# A minibinder against peptidyl-prolyl cis-trans isomerase-like 1

The starting design is a helical minibinder of 84 residues that lays its second helix across strands, loops and a helical stretch of its target, peptidyl-prolyl cis-trans isomerase-like 1.

Starting binder: MSEELIKIVDEAIEKFKKEFEELLREKGPKALDEAKAMFAFGLGRVHAKLSELTKDEELIEELAKKYKDAIMKVIEEYEKKAKQ

Target: MATDVAFDTSMGSFTVELYNSHAPKTCKNFATLAQRGYYNNVIFHRIIPNFMVQTGDPTGTGRGGSSIYGEKFEDEIRADLKHTGAGILSMANSGPNTNGSQFFVTLAPTPWLDGKHTIFGRVKSGMRVIQRMGLVKTNGEDRPVDEVKIIRARVVEEGEE

This is the structural model for those sequences.
């Protein structure tokens, strides 16, 4: 199973490390979508300073995106994983067991999300890129005024650097 | 400044109420799980927006609690009616 996914964005590159043992179904979905190019040219449609950056919706509306298992799939909530700081990779949803393709990266501790969102990884490198995304100007719907987007996502193969 | 902080909270409360009413019209009682997810994320947004304007952590927590209490009341009132 893939351990890292690399993102080239309009603001720079970052890499995430996947928690395959904690959230195997979620990690498989994420890595497979990345490998298929599903995230290519997808915007960060919601950025909230001091909270998180959100992306992974090919429609860019915040209401779209599907998983490799179908429209939605079950949560993988682990009691020993909590949103304790910045750089946590977690699934967006619209209630219990509604994971699709959308995900977010935290900019700060977000304990109010614990037990409600599947944590499936962390930023491995490029956290400064994520932090700069958190400083962009946004409108009243938290959408960046100047588009921030994933140019390409790819699975980093074992042994690759 | 206090007026601006209170307005952020009041607008967030009204936004939640409006969106919950829309969800209920669209999905009926099944909207409740989605509303609870909206509440959790909405609490985070309120906390973050207040933090942009003040470093007074006690005030931030007090105002975030105002939001939390108002939304819990809305949800609990709906749950009570739905069980009649």
């Amino acid at each position: 199973m893939a351990t890292d996914v690399a993102f080239d964005t309009s603001m720079g590159s970052f890499t995430v490390e996947l928690y395959n043992s904690h959230a195997p179904k979620t990690c498989k979905n994420f890595a497979t979508l990345a490998q298929r190019g599903y995230y290519n040219n997808v915007i960060f449609h919601r950025i909230i300073p001091n909270f998180m950056v959100q992306t992974g919706d090919p429609t860019g509306t915040g209401r779209g995106g599907s998983s490799i298992y179908g429209e939605k799939f079950e949560d993988e909530i682990r009691a020993d994983l909590k949103h304790t700081g910045a750089g946590i990779l977690s699934m967006a949803n619209s209630g219990p067991n509604t994971n699709g393709s959308q995900f977010f990266v935290t900019l700060a501790p977000t304990p109010w999300l614990d037990g409600k969102h599947t944590i499936f990884g962390r930023v491995k490198s490029g956290m400064r890129v994520i932090q700069r995304m958190g400083l962009v100007k946004t409108n009243g719907e938290d959408r960046p005024v100047d588009e921030v987007k994933i140019i390409r996502a790819r699975v980093v193969e074992e042994g690759e650097e | 400044m206090s007026e601006e902080l209170i307005k952020i909270v009041d607008e967030a409360i009204e936004k939640f109420k409006k969106e919950f009413e829309e969800l209920l019209r669209e999905k009926g009682p099944k909207a409740l799980d989605e509303a609870k997810a909206m509440f959790a994320f909405g609490l985070g947004r309120v906390h973050a927006k207040l933090s942009e304007l003040t470093k007074d952590e006690e005030l931030i927590e007090e105002l975030a609690k105002k939001y939390k209490d108002a939304i819990m009341k809305v949800i609990e009132e709906y749950e009570k009616k739905a069980k009649q």

Along that helix, binder Asp33, Glu34 and Ala37 meet the target loop carrying Ser94 and Pro96. Binder Phe41 faces the strands, binder Arg45 pairs with target Asp142, and binder His47 rests on target Trp112.

The structures and outcomes here are all computational predictions, and none has been measured experimentally. Each mutant makes one swap in the baseline, the best binder so far.

## The strand surface and the Trp112 edge

Q: Binder Phe41 sits against target Arg46, Phe51, Met52 and Leu113. What does adding a hydroxyl with Phe41Tyr do?

A: It is expected to hurt badly. The mutant has no reliable placement on the target, perhaps because this largely oily site accommodates a hydroxyl poorly.

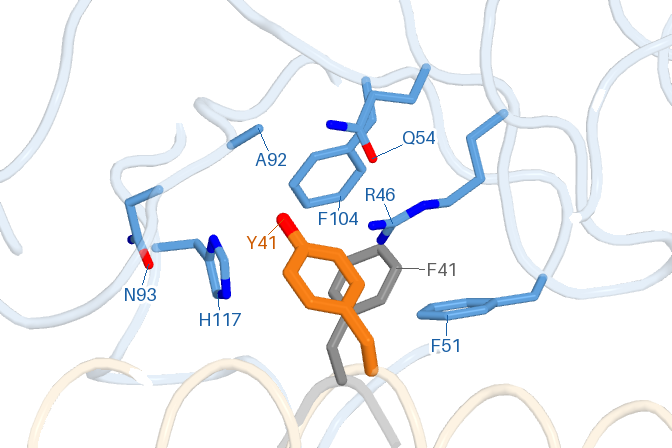
Phe41Tyr, with the old side chain gray, the new one orange, and target residues including Arg46, Phe51 and Phe104 blue. Here and below, any dashes link polar atoms that lie close in one sampled model; only those that persist from model to model count as bonds in the text.

Q: What about Phe41Leu, which offers the same target residues a smaller hydrophobic group?

A: The modelled interaction gets weaker. Leucine keeps only target Arg46, suggesting that it cannot fill the ring's space. Elsewhere, binder Ala40 gains a backbone hydrogen bond to target Trp112, but binder Glu34 leaves target Ser94.

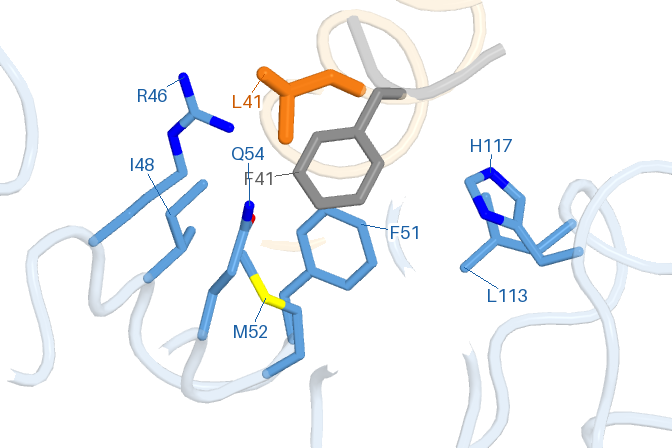
Phe41Leu among target Arg46, Phe51, Met52 and Leu113.

Q: Binder His47 leans on target Trp112. How does His47Tyr fare?

A: This mutant is more likely to bind, by the model, and becomes the baseline. Tyrosine keeps the contact, and binder Ala40 gains a backbone hydrogen bond to the same tryptophan. The larger ring may seat the helix better there.

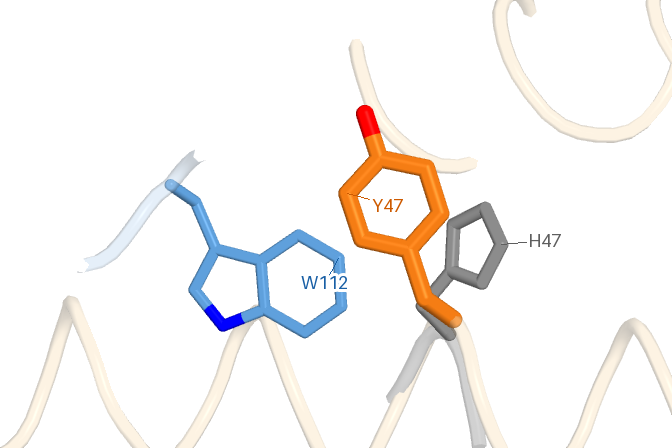
His47Tyr beside target Trp112.

Q: Binder Gly44 only grazes target Phe51 and Trp112. What happens with Gly44Asp?

A: Binding becomes far less likely, by the model, and no dependable arrangement emerges. A plausible reason is that aspartate forces both bulk and charge into a narrow gap beside aromatic rings.

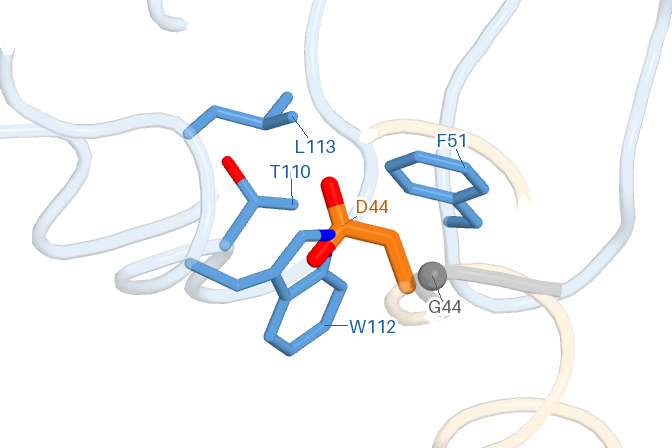
Gly44Asp laid onto the earlier design's pose, with target Phe51, Trp112 and Leu113.

Q: With Tyr47 in place, binder Phe41 touches target Phe104 and His117 as well as its original partners. What does Phe41Tyr do in this setting?

A: Again, the modelled interaction gets much weaker. Tyrosine retains only target Arg46, and binder Arg45 loses target Ile48. The hydroxyl probably keeps the ring from settling among the hydrophobic side chains.

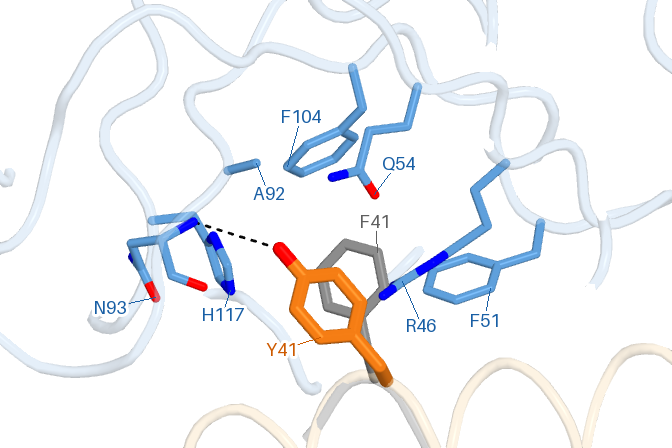
Phe41Tyr with target Arg46, Phe51, Phe104 and His117.

## The Ser94 and Lys116 loops

Q: Binder Glu34 lies against target Ser94. How does an aromatic replacement, Glu34Tyr, compare?

A: The swap is expected to hurt a great deal. Tyrosine still lies against the serine, so the contacts leave this result unexplained.

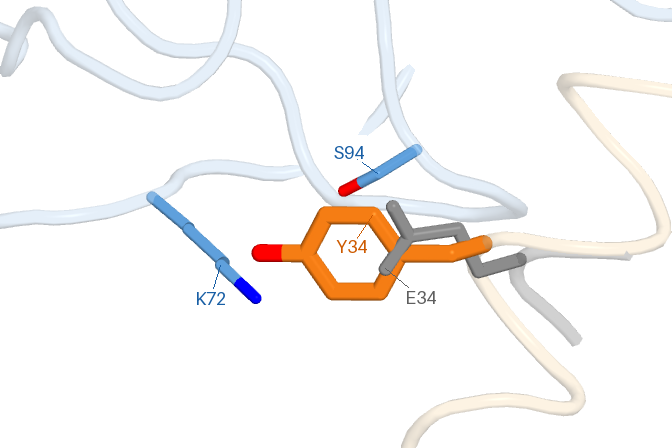
Glu34Tyr near target Lys72 and Ser94.

Q: Binder Ala40 hydrogen-bonds through its backbone to target Trp112. What comes of enlarging it with Ala40Trp?

A: The modelled interaction is essentially unchanged, and the baseline keeps alanine. The new ring preserves the bond and touches target Trp112 and Lys116, so added contact alone is apparently not enough.

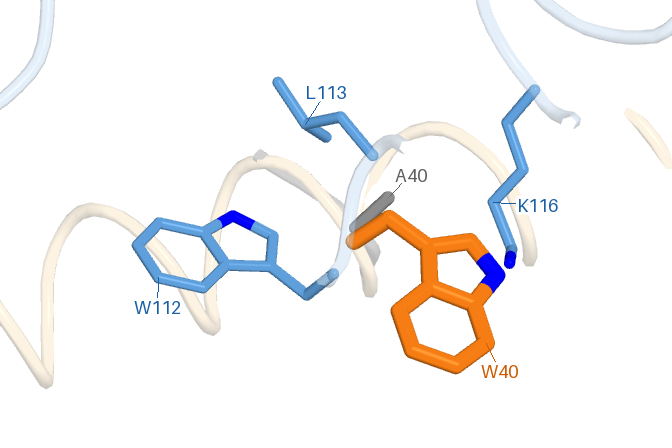
Ala40Trp with target Trp112, Leu113 and Lys116.

Q: Binder Ala37 nestles against target Ser94. What if Ala37Gly removes its methyl group?

A: The mutant is much less likely to bind, by the model. Glycine merely brushes target Gly95, and binder Ala40 loses its bond to target Trp112. Lost packing and a more flexible helix could both contribute.

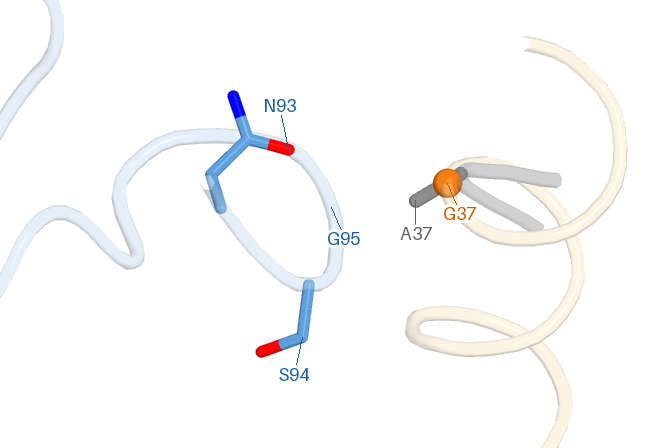
Ala37Gly beside target Asn93, Ser94 and Gly95.

Q: Binder Ala40 still offers just its backbone bond to target Trp112. What does the long, positive side chain of Ala40Arg do?

A: It is expected to help, and Arg40 joins Tyr47 in the baseline. Arginine keeps the backbone bond, hydrogen-bonds to target Asn93 and His117, and lies along target Leu113, Lys116 and His117. Its combination of reach and hydrogen-bond donors seems to outweigh binder Phe41 losing target His117 and binder Arg45 nearing the similarly charged target Arg46.

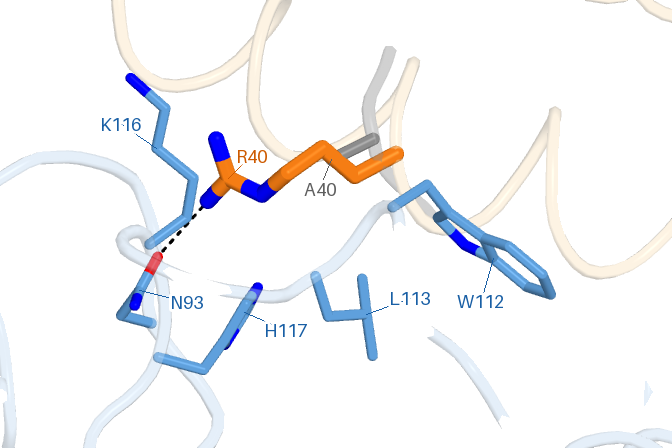
Ala40Arg among target Asn93, Trp112, Leu113, Lys116 and His117.

Q: Back at binder Ala37, which contacts target Ser94, what is the effect of Ala37Tyr?

A: The modelled interaction weakens sharply. Tyrosine hydrogen-bonds to target Arg46 and touches target Asn93, Ser94 and His117. However, binder Asp33 and Phe41 lose target Pro96 and Leu113, respectively, and a salt bridge from binder Glu26 to target Arg63 breaks. The ring may wedge the helix out of position.

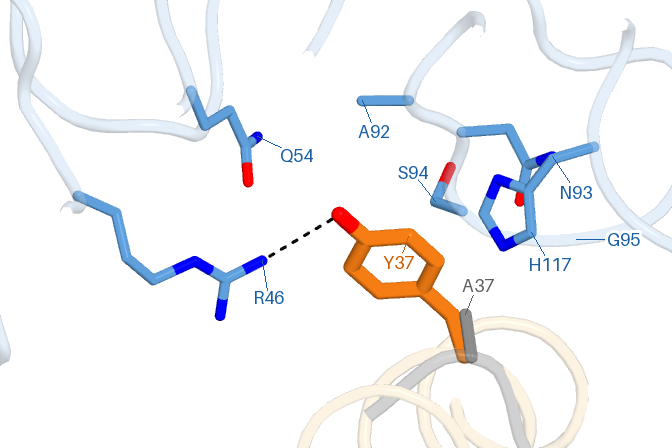
Ala37Tyr with target Arg46, Asn93, Ser94 and His117.

## The centre and the Arg63 rim

Q: Binder Phe41 now contacts target Arg46, Phe51, Met52, Phe104 and Leu113. Where does Phe41Val lead?

A: By the model, binding is far less likely. Valine reaches only target Arg46, and binder Glu26 loses its salt bridge. Though hydrophobic, valine is probably too short for this pocket.

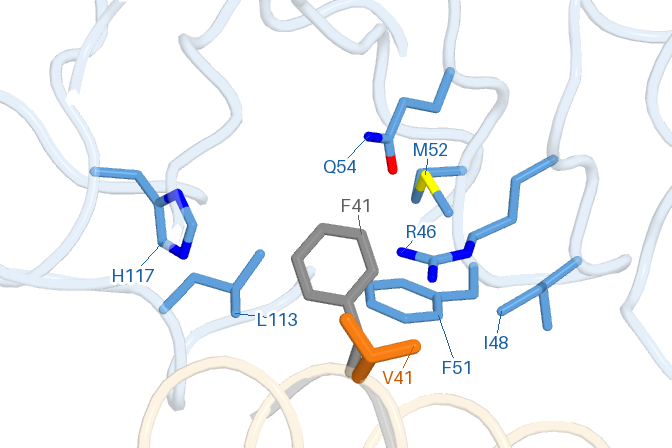
Phe41Val among target Arg46, Phe51, Met52 and Leu113.

Q: Glu26, on the binder's first helix, pairs with target Arg63. What follows when Glu26Lys reverses its charge?

A: The swap is expected to make little difference and is not kept. Lysine finds no lasting partner, which suggests that this outlying salt bridge contributes little.

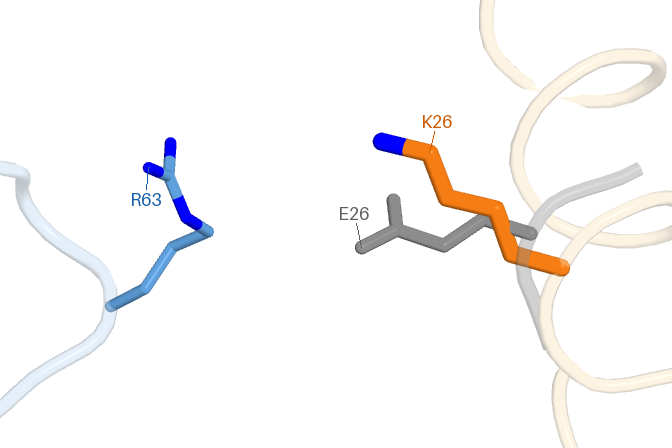
Glu26Lys near target Arg63.

Q: Binder Arg40 bonds to target Asn93, Trp112 and His117 and touches target Leu113 and Lys116. What about reversing this charge, with Arg40Glu?

A: The modelled interaction gets far weaker. Glutamate forms a salt bridge with target Lys116 and still bonds to target Trp112 and His117, but misses target Asn93 and Leu113. Binder Arg45 also loses target Ile48. The new charge pair apparently cannot replace arginine's fit.

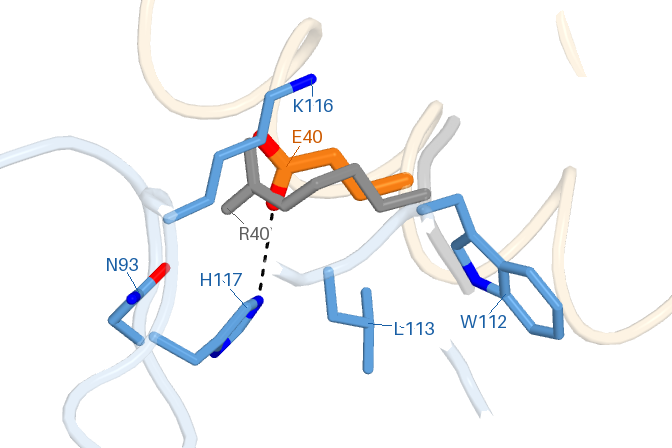
Arg40Glu with target Asn93, Trp112, Lys116 and His117.

Q: Binder Phe41 occupies the hydrophobic pocket beside target Arg46. How does a different ring, Phe41His, perform?

A: It is expected to hurt severely. Histidine hydrogen-bonds to that arginine but gives up the hydrophobic contacts, probably because it is smaller and more polar.

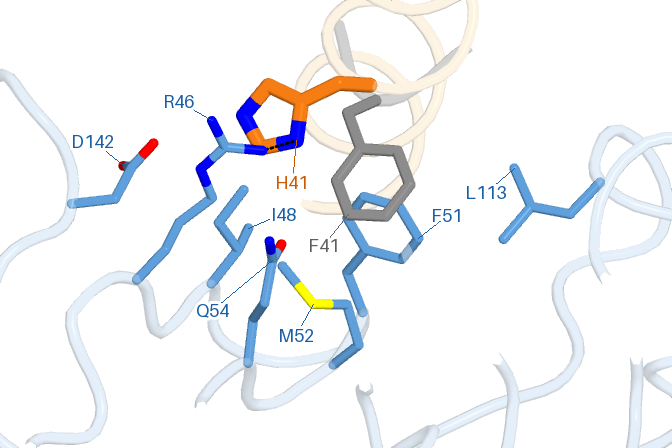
Phe41His among target Arg46, Phe51, Met52 and Leu113.

## The flanks of the pocket

Q: In this baseline, binder Glu34 touches target Ser94, and their backbones share a hydrogen bond. What does Glu34Thr change?

A: The mutant is much less likely to bind, by the model. Threonine contacts target Trp112 instead, and binder Arg40 stops resting against target His117. This suggests a shifted binder, perhaps because threonine's branched side chain suits a helix poorly.

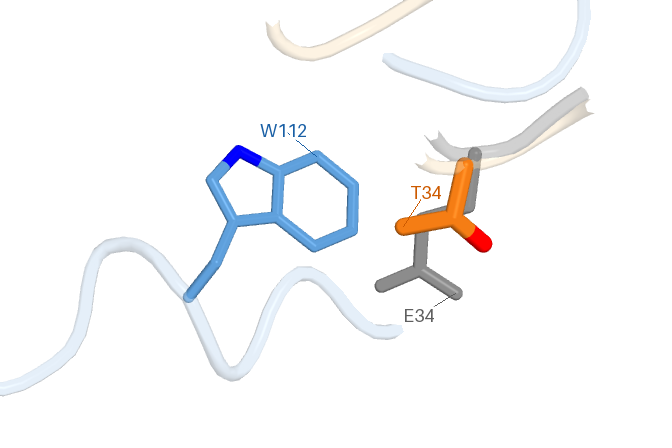
Glu34Thr near target Trp112, with the old binder laid onto the new pose.

Q: Binder Gly44 has only glancing contact with target Phe51 and Trp112. What if Gly44Trp puts an aromatic ring beside theirs?

A: The swap is expected to hurt greatly, and the binder's placement becomes uncertain. Since aspartate behaves similarly, lack of room is the likeliest shared cause.

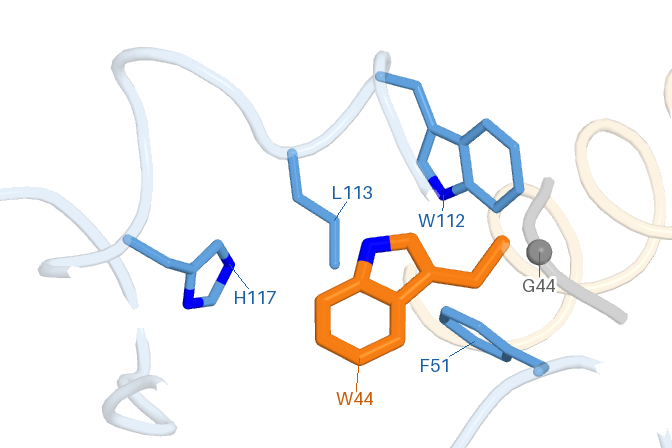
Gly44Trp with target Phe51, Trp112, Leu113 and His117.

Q: Binder Arg40 spans target Asn93, Trp112, Leu113, Lys116 and His117. How does Arg40Tyr compare?

A: The modelled interaction gets weaker. Tyrosine keeps the backbone bond to target Trp112 and touches target Lys116, while binder Phe41 regains target His117. Losing arginine's side-chain hydrogen bonds and wider packing probably costs more than that returns.

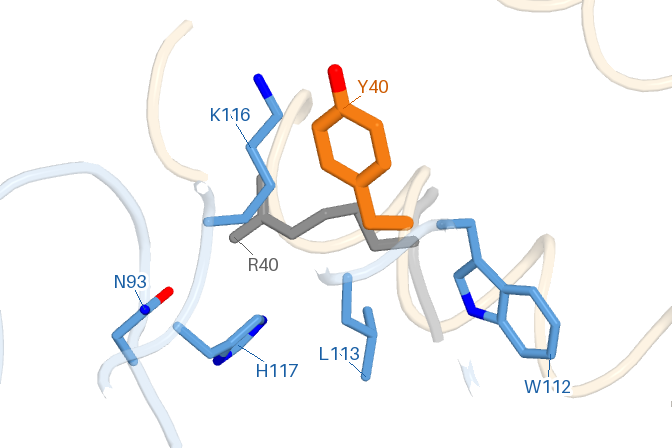
Arg40Tyr among target Asn93, Trp112, Lys116 and His117.

Q: Binder Glu34 holds target Ser94 through packing and a backbone bond. What does Glu34Asp, with the same charge on a shorter chain, do?

A: Binding is less likely, by the model, so glutamate stays. Aspartate hardly reaches the serine and the bond disappears, possibly reflecting its shorter length or weaker preference for helices.

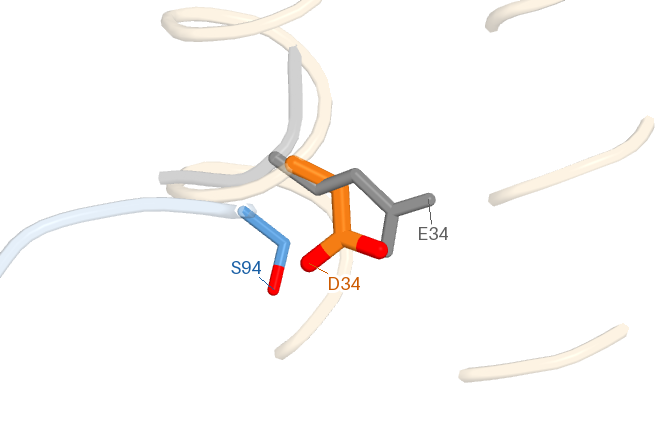
Glu34Asp beside target Ser94.

## The whole interface

The best design carries His47Tyr and Ala40Arg and is far more likely to bind than the starting design, by the model. Its interface is predicted with confidence.

Final binder: MSEELIKIVDEAIEKFKKEFEELLREKGPKALDEAKAMFRFGLGRVYAKLSELTKDEELIEELAKKYKDAIMKVIEEYEKKAKQ

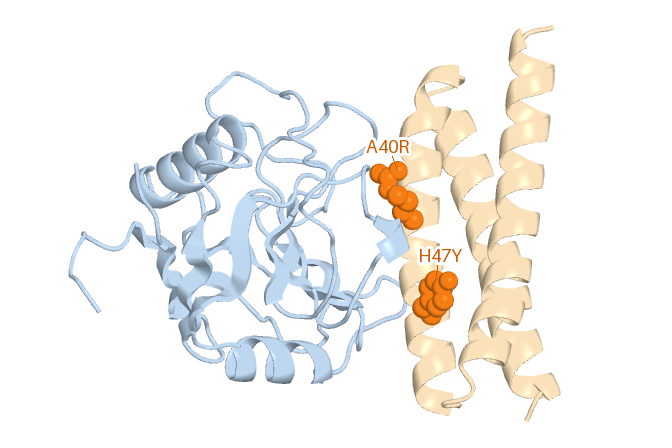
The final complex, with the target pale blue, the binder pale orange, and the His47Tyr and Ala40Arg side chains as orange spheres.

The predictions favor a helix that places binder Phe41 in the pocket of target Phe51, Met52, Phe104 and Leu113, where smaller or more polar replacements lose packing. At binder position 40 they favor arginine, long enough to hydrogen-bond with target Asn93 and His117, and at position 47, tyrosine against target Trp112.

They also favor keeping binder Gly44 where space looks tight, the small methyl group of binder Ala37 against the target's Ser94 loop, and binder Glu34 nearby, although the reason for glutamate is less clear. Charge at binder position 26 appears to matter little. The swaps to avoid, by the model, are those that crowd position 37 or 44, or that gain a polar contact at the expense of the packing around it.